# A minibinder against a Sulfurimonas DUF2958 protein

The starting design was a 70-residue minibinder that laid two helices across a DUF2958 domain-containing protein from Sulfurimonas. All structures and outcomes described here were computed, and none was tested experimentally.

Target sequence: MQLMTKELEKIIPAMYSDEDTKLENKTVYTKFFIHNWMWWILEYSKEDRLFFAYVQGQSDELGYVSLDELENLEVNGLRVERDLHFAPTRYGDIKELKC

Starting binder: MRRRAIIREIQNLIEQMQNVLQSMAKYRKYLKKATPKRRKLKEKSRIRTFSWLLEFLLDMLKELEEELKA

Predicted starting complex, target first:
Amino acid sequence: MQLMTKELEKIIPAMYSDEDTKLENKTVYTKFFIHNWMWWILEYSKEDRLFFAYVQGQSDELGYVSLDELENLEVNGLRVERDLHFAPTRYGDIKELKC
Amino acid sequence: MRRRAIIREIQNLIEQMQNVLQSMAKYRKYLKKATPKRRKLKEKSRIRTFSWLLEFLLDMLKELEEELKA
């Protein structure tokens, strides 16, 4: 499935453009997932094909992940998918993240 | 049960881990471009992009290893 679309490119902020917003008030625009790992997308650099995201897995924290690496990841027959039912939502309002 | 499939998946995970390590130079170059404000996120957090993919793949390798013992 296509992870990054032209529609998402239009709405996801450029890398570094949302630095002054506290994490809880940042908008999550989409989420990628594979198995029990999730990437909650906050910013995107088209030049570098790089996301700034909140990453959930063994440890949960902010970081960067490459679109190219997500597109190529395949584990146990599964590939990274995008949650098609997710609408842009404030981080602090996402129940899955408040545990 | 599916020993051959488990072995093939372990080989795939090792290959993916090798690919992640080979991409680290790209991320290092990007980290050098980071704005001063992103430096408030600890230096190690920027390198952790690679470590999260590796942690994921190692987690899956551990799961497959336990399948082999069962």
């Amino acid at each position: 499935m296509q992870l990054m679309t032209k529609e998402l490119e239009k709405i996801i902020p450029a890398m570094y453009s949302d630095e002054d917003t506290k994490l809880e008030n940042k908008t999550v625009y989409t989420k990628f997932f594979i198995h029990n790992w999730m990437w909650w997308i906050l910013e995107y650099s088209k030049e570098d094909r790089l996301f700034f995201a909140y990453v959930q897995g063994q440890s949960d924290e902010l970081g960067y992940v490459s679109l190219d690496e997500l597109e190529n990841l395949e584990v146990n027959g599964l590939r990274v998918e995008r949650d098609l039912h997710f609408a842009p939502t404030r981080y602090g309002d996402i129940k899955e993240l408040k545990c | 049960m599916r020993r051959r499939a488990i072995i093939r998946e372990i080989q795939n995970l090792i290959e993916q881990m090798q690919n992640v390590l080979q991409s680290m130079a790209k991320y290092r170059k990007y980290l050098k471009k980071a704005t001063p404000k992103r430096r408030k996120l600890k230096e190690k957090s920027r390198i952790r992009t690679f470590s999260w993919l590796l942690e994921f793949l190692l987690d899956m390798l551990k799961e497959l290893e336990e399948e082999l013992k069962a």

The first helix followed a target loop, where binder Glu9, Asn12 and Gln16 hydrogen-bonded to the backbone. Farther along, binder Tyr30 rested among target Met15, Tyr16, Asp48, Leu50 and Tyr64. The second helix paired Arg38 and Arg48 with target Glu43 and Glu61, respectively, and set Trp52 against target Trp37.

## 1. E55I

Binder Glu55, in the second helix, only grazed target Gln58. The predicted outcome of E55I for engagement of the target was essentially no change. Isoleucine lay against target Trp37 and Gln58, and binder Leu53 and Leu57 reached target Trp39 and Leu73. Despite this added packing, the starting design remained the running best.

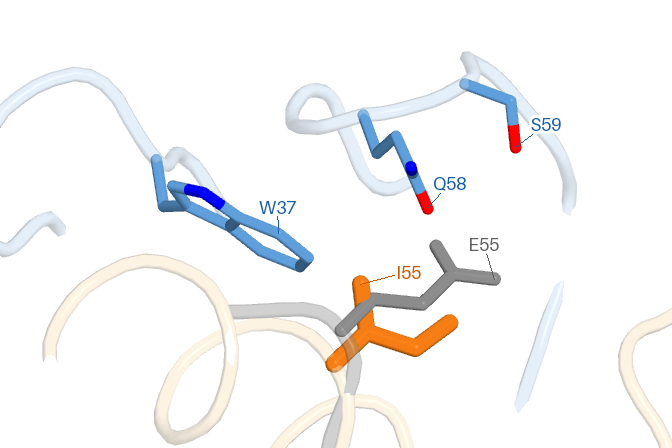
E55I, with the old side chain in gray, the new one in orange, and target Trp37, Gln58 and Ser59 in blue. These views use one predicted model apiece and draw its polar contacts as dashes; the description keeps to bonds found in a majority of the models.

## 2. E55S

The same glutamate beside target Gln58 became serine. The binder with E55S was predicted to underperform the running best and could not be placed reliably. Since isoleucine had been tolerated, lost charge was an unlikely cause; serine's small size or weak preference for helices may have mattered.

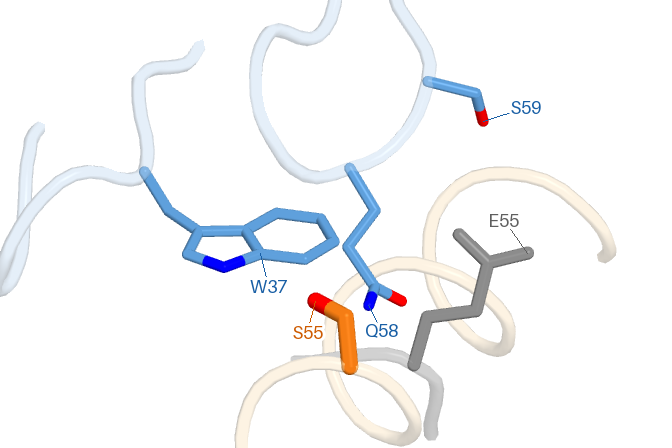
E55S superimposed on the earlier pose, near target Trp37, Gln58 and Ser59.

## 3. K33F and R38K

Binder Lys33 brushed target Tyr16 and Asp48, while binder Arg38 lay against target Tyr16, Glu19 and Phe52 and formed a salt bridge with Glu43. Computed binding after K33F and R38K was on par with that of the running best, which was retained. In a shifted pose, Lys38 kept only a faint contact with target Glu19, while binder Phe33 and Arg39 met target Tyr16. These gains may have offset the arginine's lost interactions.

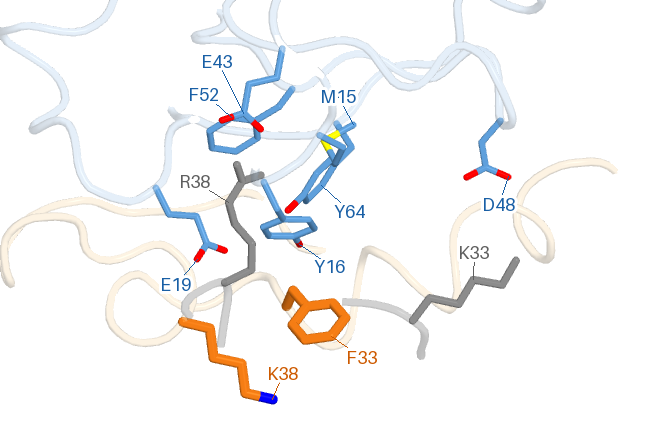
K33F and R38K near target Tyr16, Glu19, Glu43 and Phe52.

## 4. Q16V

Binder Gln16, in the first helix, touched target Leu73 and hydrogen-bonded to the backbone of Glu74. When modeled, Q16V appeared to enhance binding, and this design became the running best. The binder shifted, seating Val16 against target Glu69 and Asn72. Binder Val20 also reached target Glu69, and binder Glu9 gained a hydrogen bond to the backbone of target Gly77, although binder Asn12 lost its backbone bond. The compact valine probably let the helix settle against this helical part of the target.

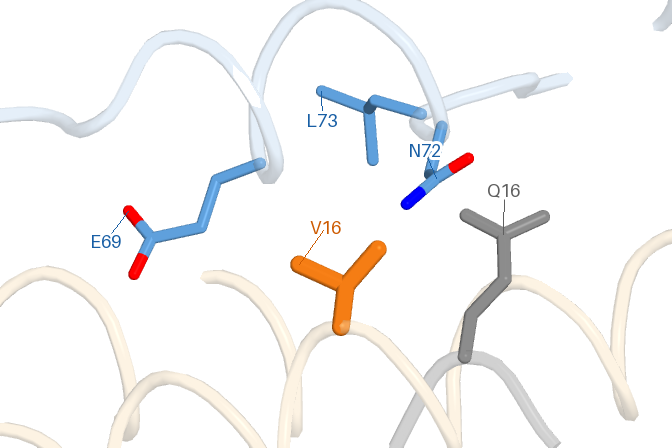
Q16V beside target Glu69, Asn72 and Leu73, with the old binder superimposed on the new pose.

## 5. R38Y and S51G

Binder Arg38 now formed salt bridges with target Glu19 and Glu43 and a hydrogen bond with Tyr64; binder Ser51 had no consistent partner. R38Y with S51G was expected to weaken the complex greatly. No dependable pose emerged. Tyrosine removed a positive charge from an acidic site, and glycine may have loosened the second helix, but the effects could not be separated.

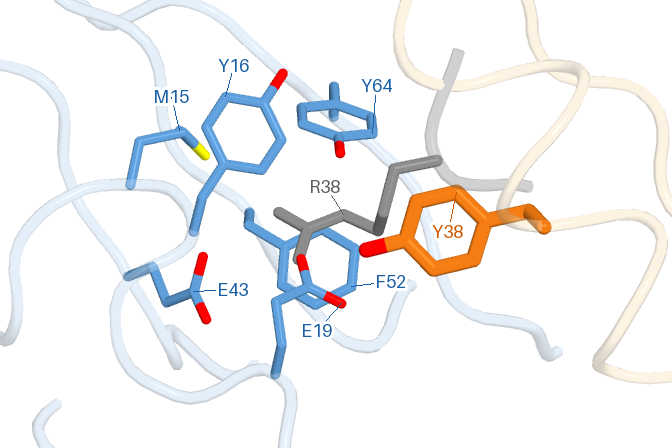
R38Y overlaid on the earlier pose, among target Tyr16, Glu19, Glu43 and Tyr64.

## 6. E9V and R38I

Binder Glu9 hydrogen-bonded to the backbone of target Asn76 and Gly77, despite the nearby negative charge of target Glu74. Binder Arg38 occupied its acidic, aromatic site. The predicted outcome of E9V with R38I was a large loss of engagement. The binder's placement became uncertain, plausibly because neither nonpolar side chain could replace the original polar bonds.

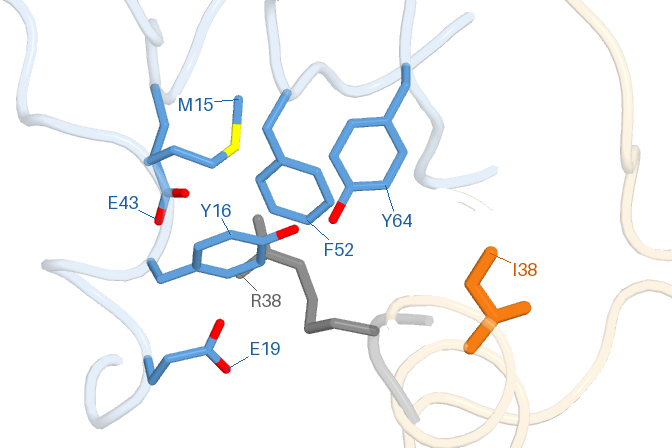
R38I overlaid on the earlier pose, near target Glu19, Glu43 and Phe52.

## 7. R38Y and K42L

Binder Lys42 leaned on target Tyr64, one helical turn from the salt bridges of binder Arg38. The binder with R38Y and K42L was predicted to underperform the running best. Its position was poorly defined, leaving no contacts to explain the result, although removing positive charge opposite an acidic surface was a plausible cost.

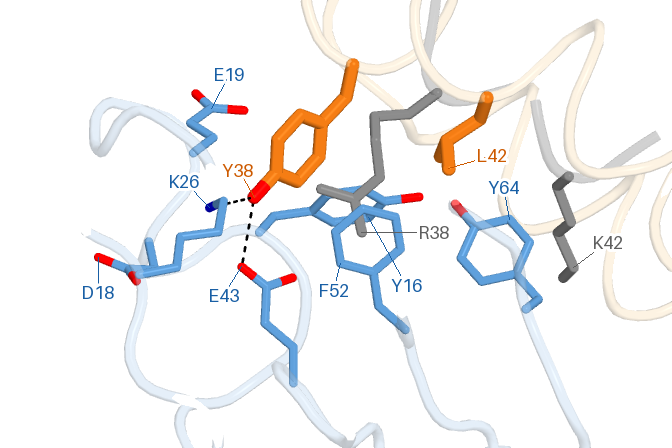
R38Y and K42L with target Tyr16, Glu19, Glu43 and Tyr64.

## 8. E9I and R46Q

Binder Glu9 held the target loop at Asn76 and Gly77, while binder Arg46 paired with target Glu69 and hydrogen-bonded to the backbone of Tyr64. Predicted binding after E9I and R46Q was worse than that of the running best. No reliable arrangement was found. Isoleucine lacked a hydrogen-bonding side chain and glutamine lacked a charge; either could have been responsible.

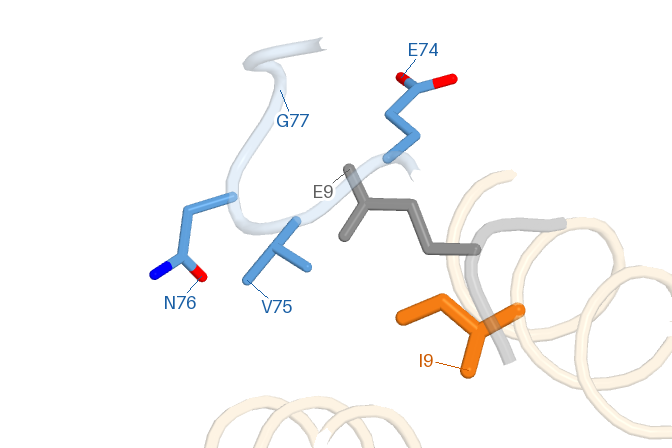
E9I superimposed on the earlier pose, beside target Glu74, Val75, Asn76 and Gly77.

## 9. F56L and D59Q

Late in the second helix, binder Phe56 rested on target Val75, and binder Asp59 made no lasting contact. Modeled together, F56L and D59Q appeared to enhance binding, and both joined Q16V in the running best. Leu56 only skimmed target Val75 and Gln59 found no steady partner, so the contacts did not explain the gain.

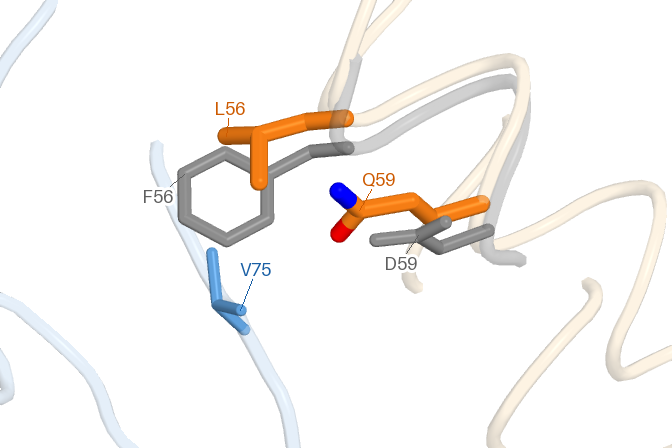
F56L and D59Q with target Val75.

## 10. V20W and R46K

Binder Val20 and Arg46 both met target Glu69, and the arginine also bonded to the backbone of target Tyr64. V20W with R46K was expected to weaken the complex severely. Trp20 hydrogen-bonded to target Glu69, but the binder shifted, and Lys46 merely brushed target Glu61 and Leu62. Tryptophan's bulk may have displaced the helix, or lysine may have failed to reproduce arginine's branched bonding geometry.

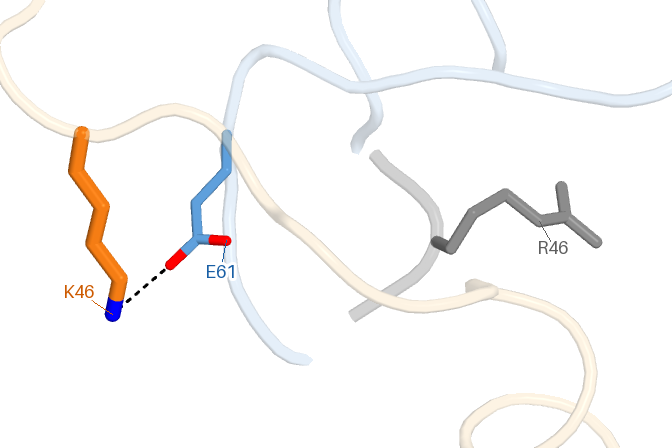
R46K near target Glu61, with the old binder superimposed on the new pose.

## 11. W52N and M60I

Binder Trp52 lay against target Trp37 and Trp39, and binder Met60 against target Val75. The computed outcome of W52N with M60I was a loss of engagement. Asn52 touched target Gln58 instead, and Ile60 had no stable contact. Both mutations gave up hydrophobic packing, which probably accounted for the decline.

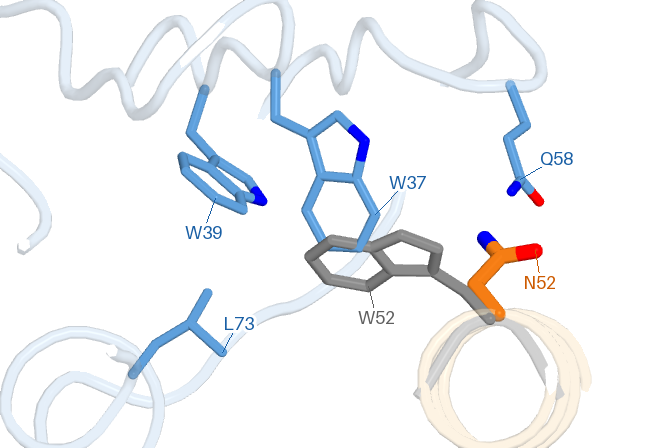
W52N among target Trp37, Trp39, Gln58 and Leu73.

## 12. L41W and M60I

Binder Leu41 fitted among target Phe52, Leu62 and Tyr64, while binder Met60 touched target Val75. The binder with L41W and M60I was predicted to fall far short of the running best. It adopted no trustworthy pose. Tryptophan may have been too large for the leucine's site, though M60I could also have contributed.

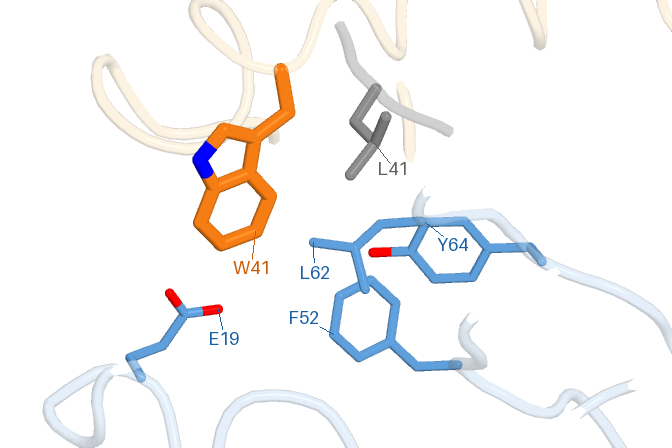
L41W overlaid on the earlier pose, near target Phe52, Leu62 and Tyr64.

## 13. I7A and A34T

Binder Ile7 had no regular contact with the target, whereas Ala34, in the loop joining the helices, touched target Tyr16. Computed binding after I7A and A34T was far worse than that of the running best. The pose was unresolved. Threonine might have crowded the turn, or alanine might have weakened the binder's internal packing, but no contacts were available to distinguish these ideas.

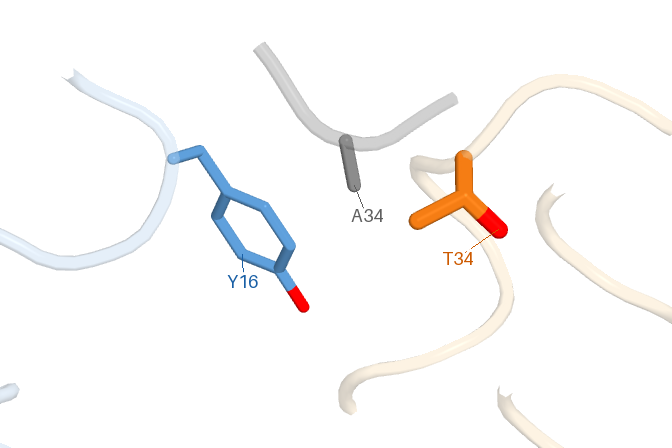
A34T superimposed on the earlier pose, beside target Tyr16.

## 14. L41F and K42R

Binder Leu41 touched target Phe52, Leu62 and Tyr64, and its neighbor Lys42 lay across target Leu50 and Tyr64. When modeled, L41F with K42R appeared to impair binding greatly. The binder moved, leaving Phe41 on target Leu62 alone and Arg42 without a steady partner. Both mutations preserved chemical class, suggesting that this patch was sensitive to shape.

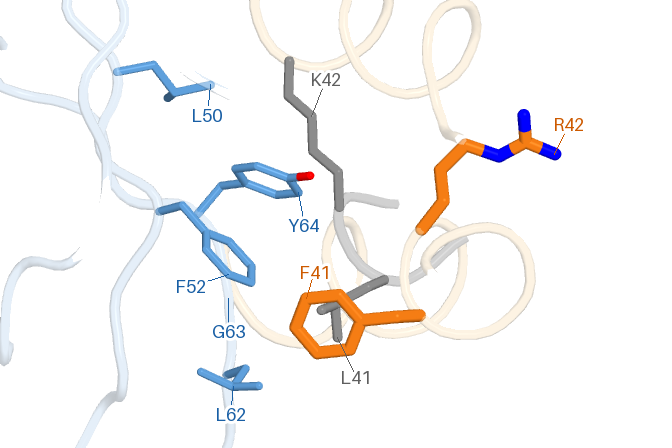
L41F and K42R with target Leu50, Phe52, Leu62 and Tyr64.

## 15. E9R and L31R

Binder Glu9 bonded to the target backbone near the like-charged Glu74, and binder Leu31 grazed target Tyr16. E9R with L31R was expected to weaken the complex greatly. Arg9 touched target Asn76 without the backbone bonds, Arg31 made no lasting contact, and a shift drew binder Val16 off target Glu69 and Asn72. The lost hydrogen bonds may have outweighed any relief of charge repulsion.

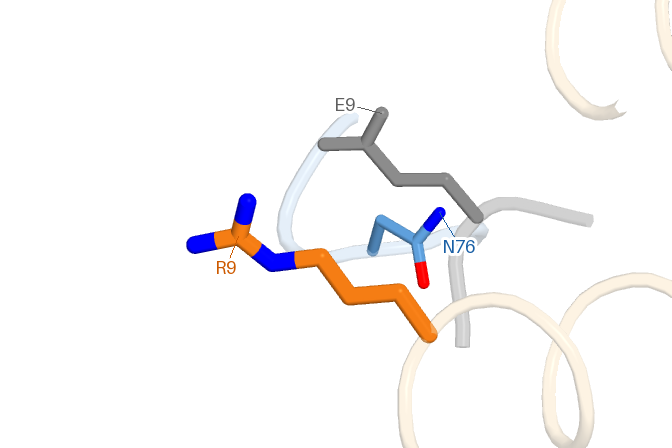
E9R beside target Asn76, with the old binder superimposed on the new pose.

## 16. K42E and K44Q

Binder Lys42 covered target Leu50 and Tyr64, while binder Lys44 lightly touched target Glu61. The predicted outcome of K42E with K44Q was a large loss of engagement. Glu42 kept target Tyr64 and hydrogen-bonded to Tyr16 but left Leu50. Gln44 had no consistent partner, and binder Leu41 lost target Phe52. Poorer packing and reduced positive charge facing an acidic target were both plausible causes.

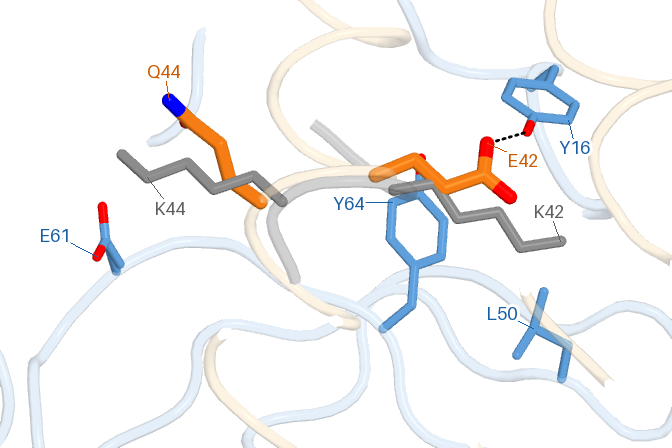
K42E and K44Q with target Tyr16, Leu50, Glu61 and Tyr64.

## 17. R38Y and L53P

Binder Arg38 paired with target Glu19 and Glu43, and binder Leu53 just reached target Leu73. The binder with R38Y and L53P was predicted to underperform the running best by a wide margin. In a different pose, Tyr38 still met target Tyr16, Glu19 and Phe52 and hydrogen-bonded to Glu43, while Pro53 skimmed target Glu69 and Leu73. The missing salt bridges may have been costly, and proline probably disturbed the helix.

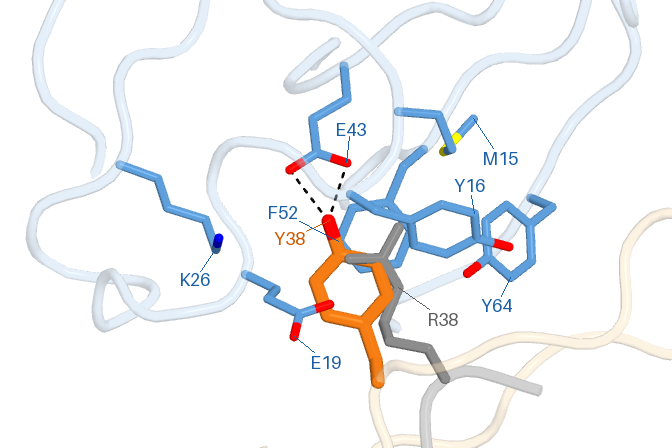
R38Y among target Tyr16, Glu19, Glu43 and Phe52.

## 18. E15S and K42F

Binder Glu15 made a glancing contact with target Asn72, and binder Lys42 rested on target Leu50 and Tyr64. Predicted binding after E15S and K42F was better than that of the running best, and both were carried forward. Phe42 kept the lysine's partners, while Ser15 had no steady contact. Binder Tyr27 gained target Asp48 and Leu50, and binder Lys26 paired with target Asp68, although binder Arg38 and Leu41 lost some packing. An aromatic ring plausibly suited this hydrophobic patch better than lysine, but E15S, which removed a negative charge, may have shared the credit.

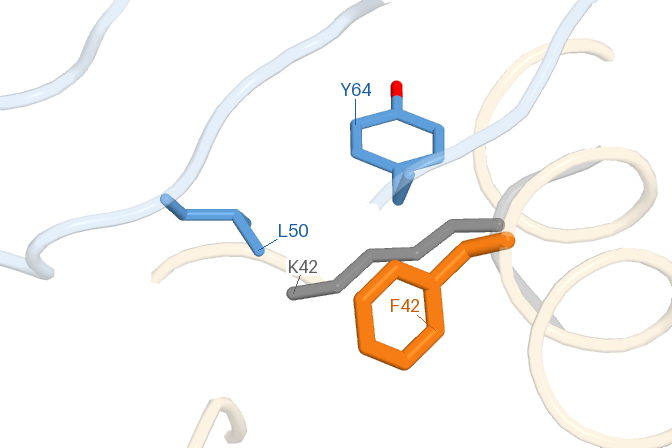
K42F against target Leu50 and Tyr64.

## 19. E55I

In the new running best, binder Glu55 hydrogen-bonded to target Gln58. Modeled in this setting, E55I appeared to leave binding essentially unaffected and was not adopted. Isoleucine only brushed target Gln58, while binder Leu41 regained target Leu62. The hydrogen bond therefore seemed dispensable.

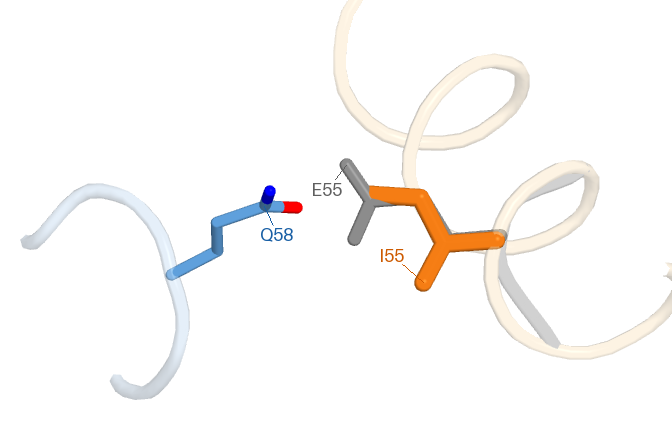
E55I beside target Gln58.

## The resulting binder and the target's preferences

Design 18 was the best overall, carrying E15S, Q16V, K42F, F56L and D59Q. It was predicted to bind far better than the starting design, and its interface was modeled with confidence.

Final binder: MRRRAIIREIQNLISVMQNVLQSMAKYRKYLKKATPKRRKLFEKSRIRTFSWLLELLLQMLKELEEELKA

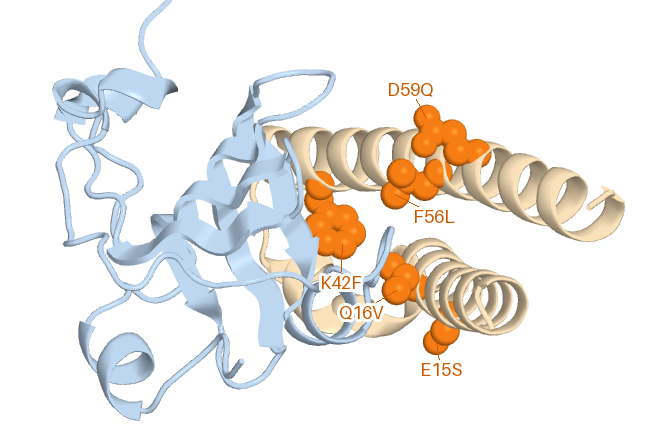
The final complex, with the target in pale blue, the binder in pale orange, and side chains that differ from the start as orange spheres.

The predictions favored hydrophobic packing on target Leu50, Phe52 and Tyr64, supplied by binder Tyr30, Leu41 and Phe42. Leucine was preferred at position 41, whereas position 42 accepted an aromatic ring. They also favored a large aromatic residue at binder position 52 against target Trp37 and Trp39, with binder Leu56 and Met60 on target Val75. Compact valine at binder position 16, facing target Glu69 and Asn72, gave the only gain traceable to a single mutation.

Around this packing, the favored designs answered the target's acidic groups with positive charge: binder Arg38 for target Glu19 and Glu43, Arg46 for target Glu69, Lys44 and Arg48 for target Glu61, and Lys26 for target Asp68. Lysine was tolerated at position 38 alongside K33F. They also kept binder Glu9 hydrogen-bonded to the target loop, while position 55 accepted glutamate or isoleucine but fared worse with serine.

The predictions argued against uncharged residues at binder position 38, replacement of Glu9 or Arg46, bulky rings at positions 20 and 41, an acid at position 42, and glycine or proline within the second helix. Each of these cautions came from paired mutations, so the individual costs remained uncertain.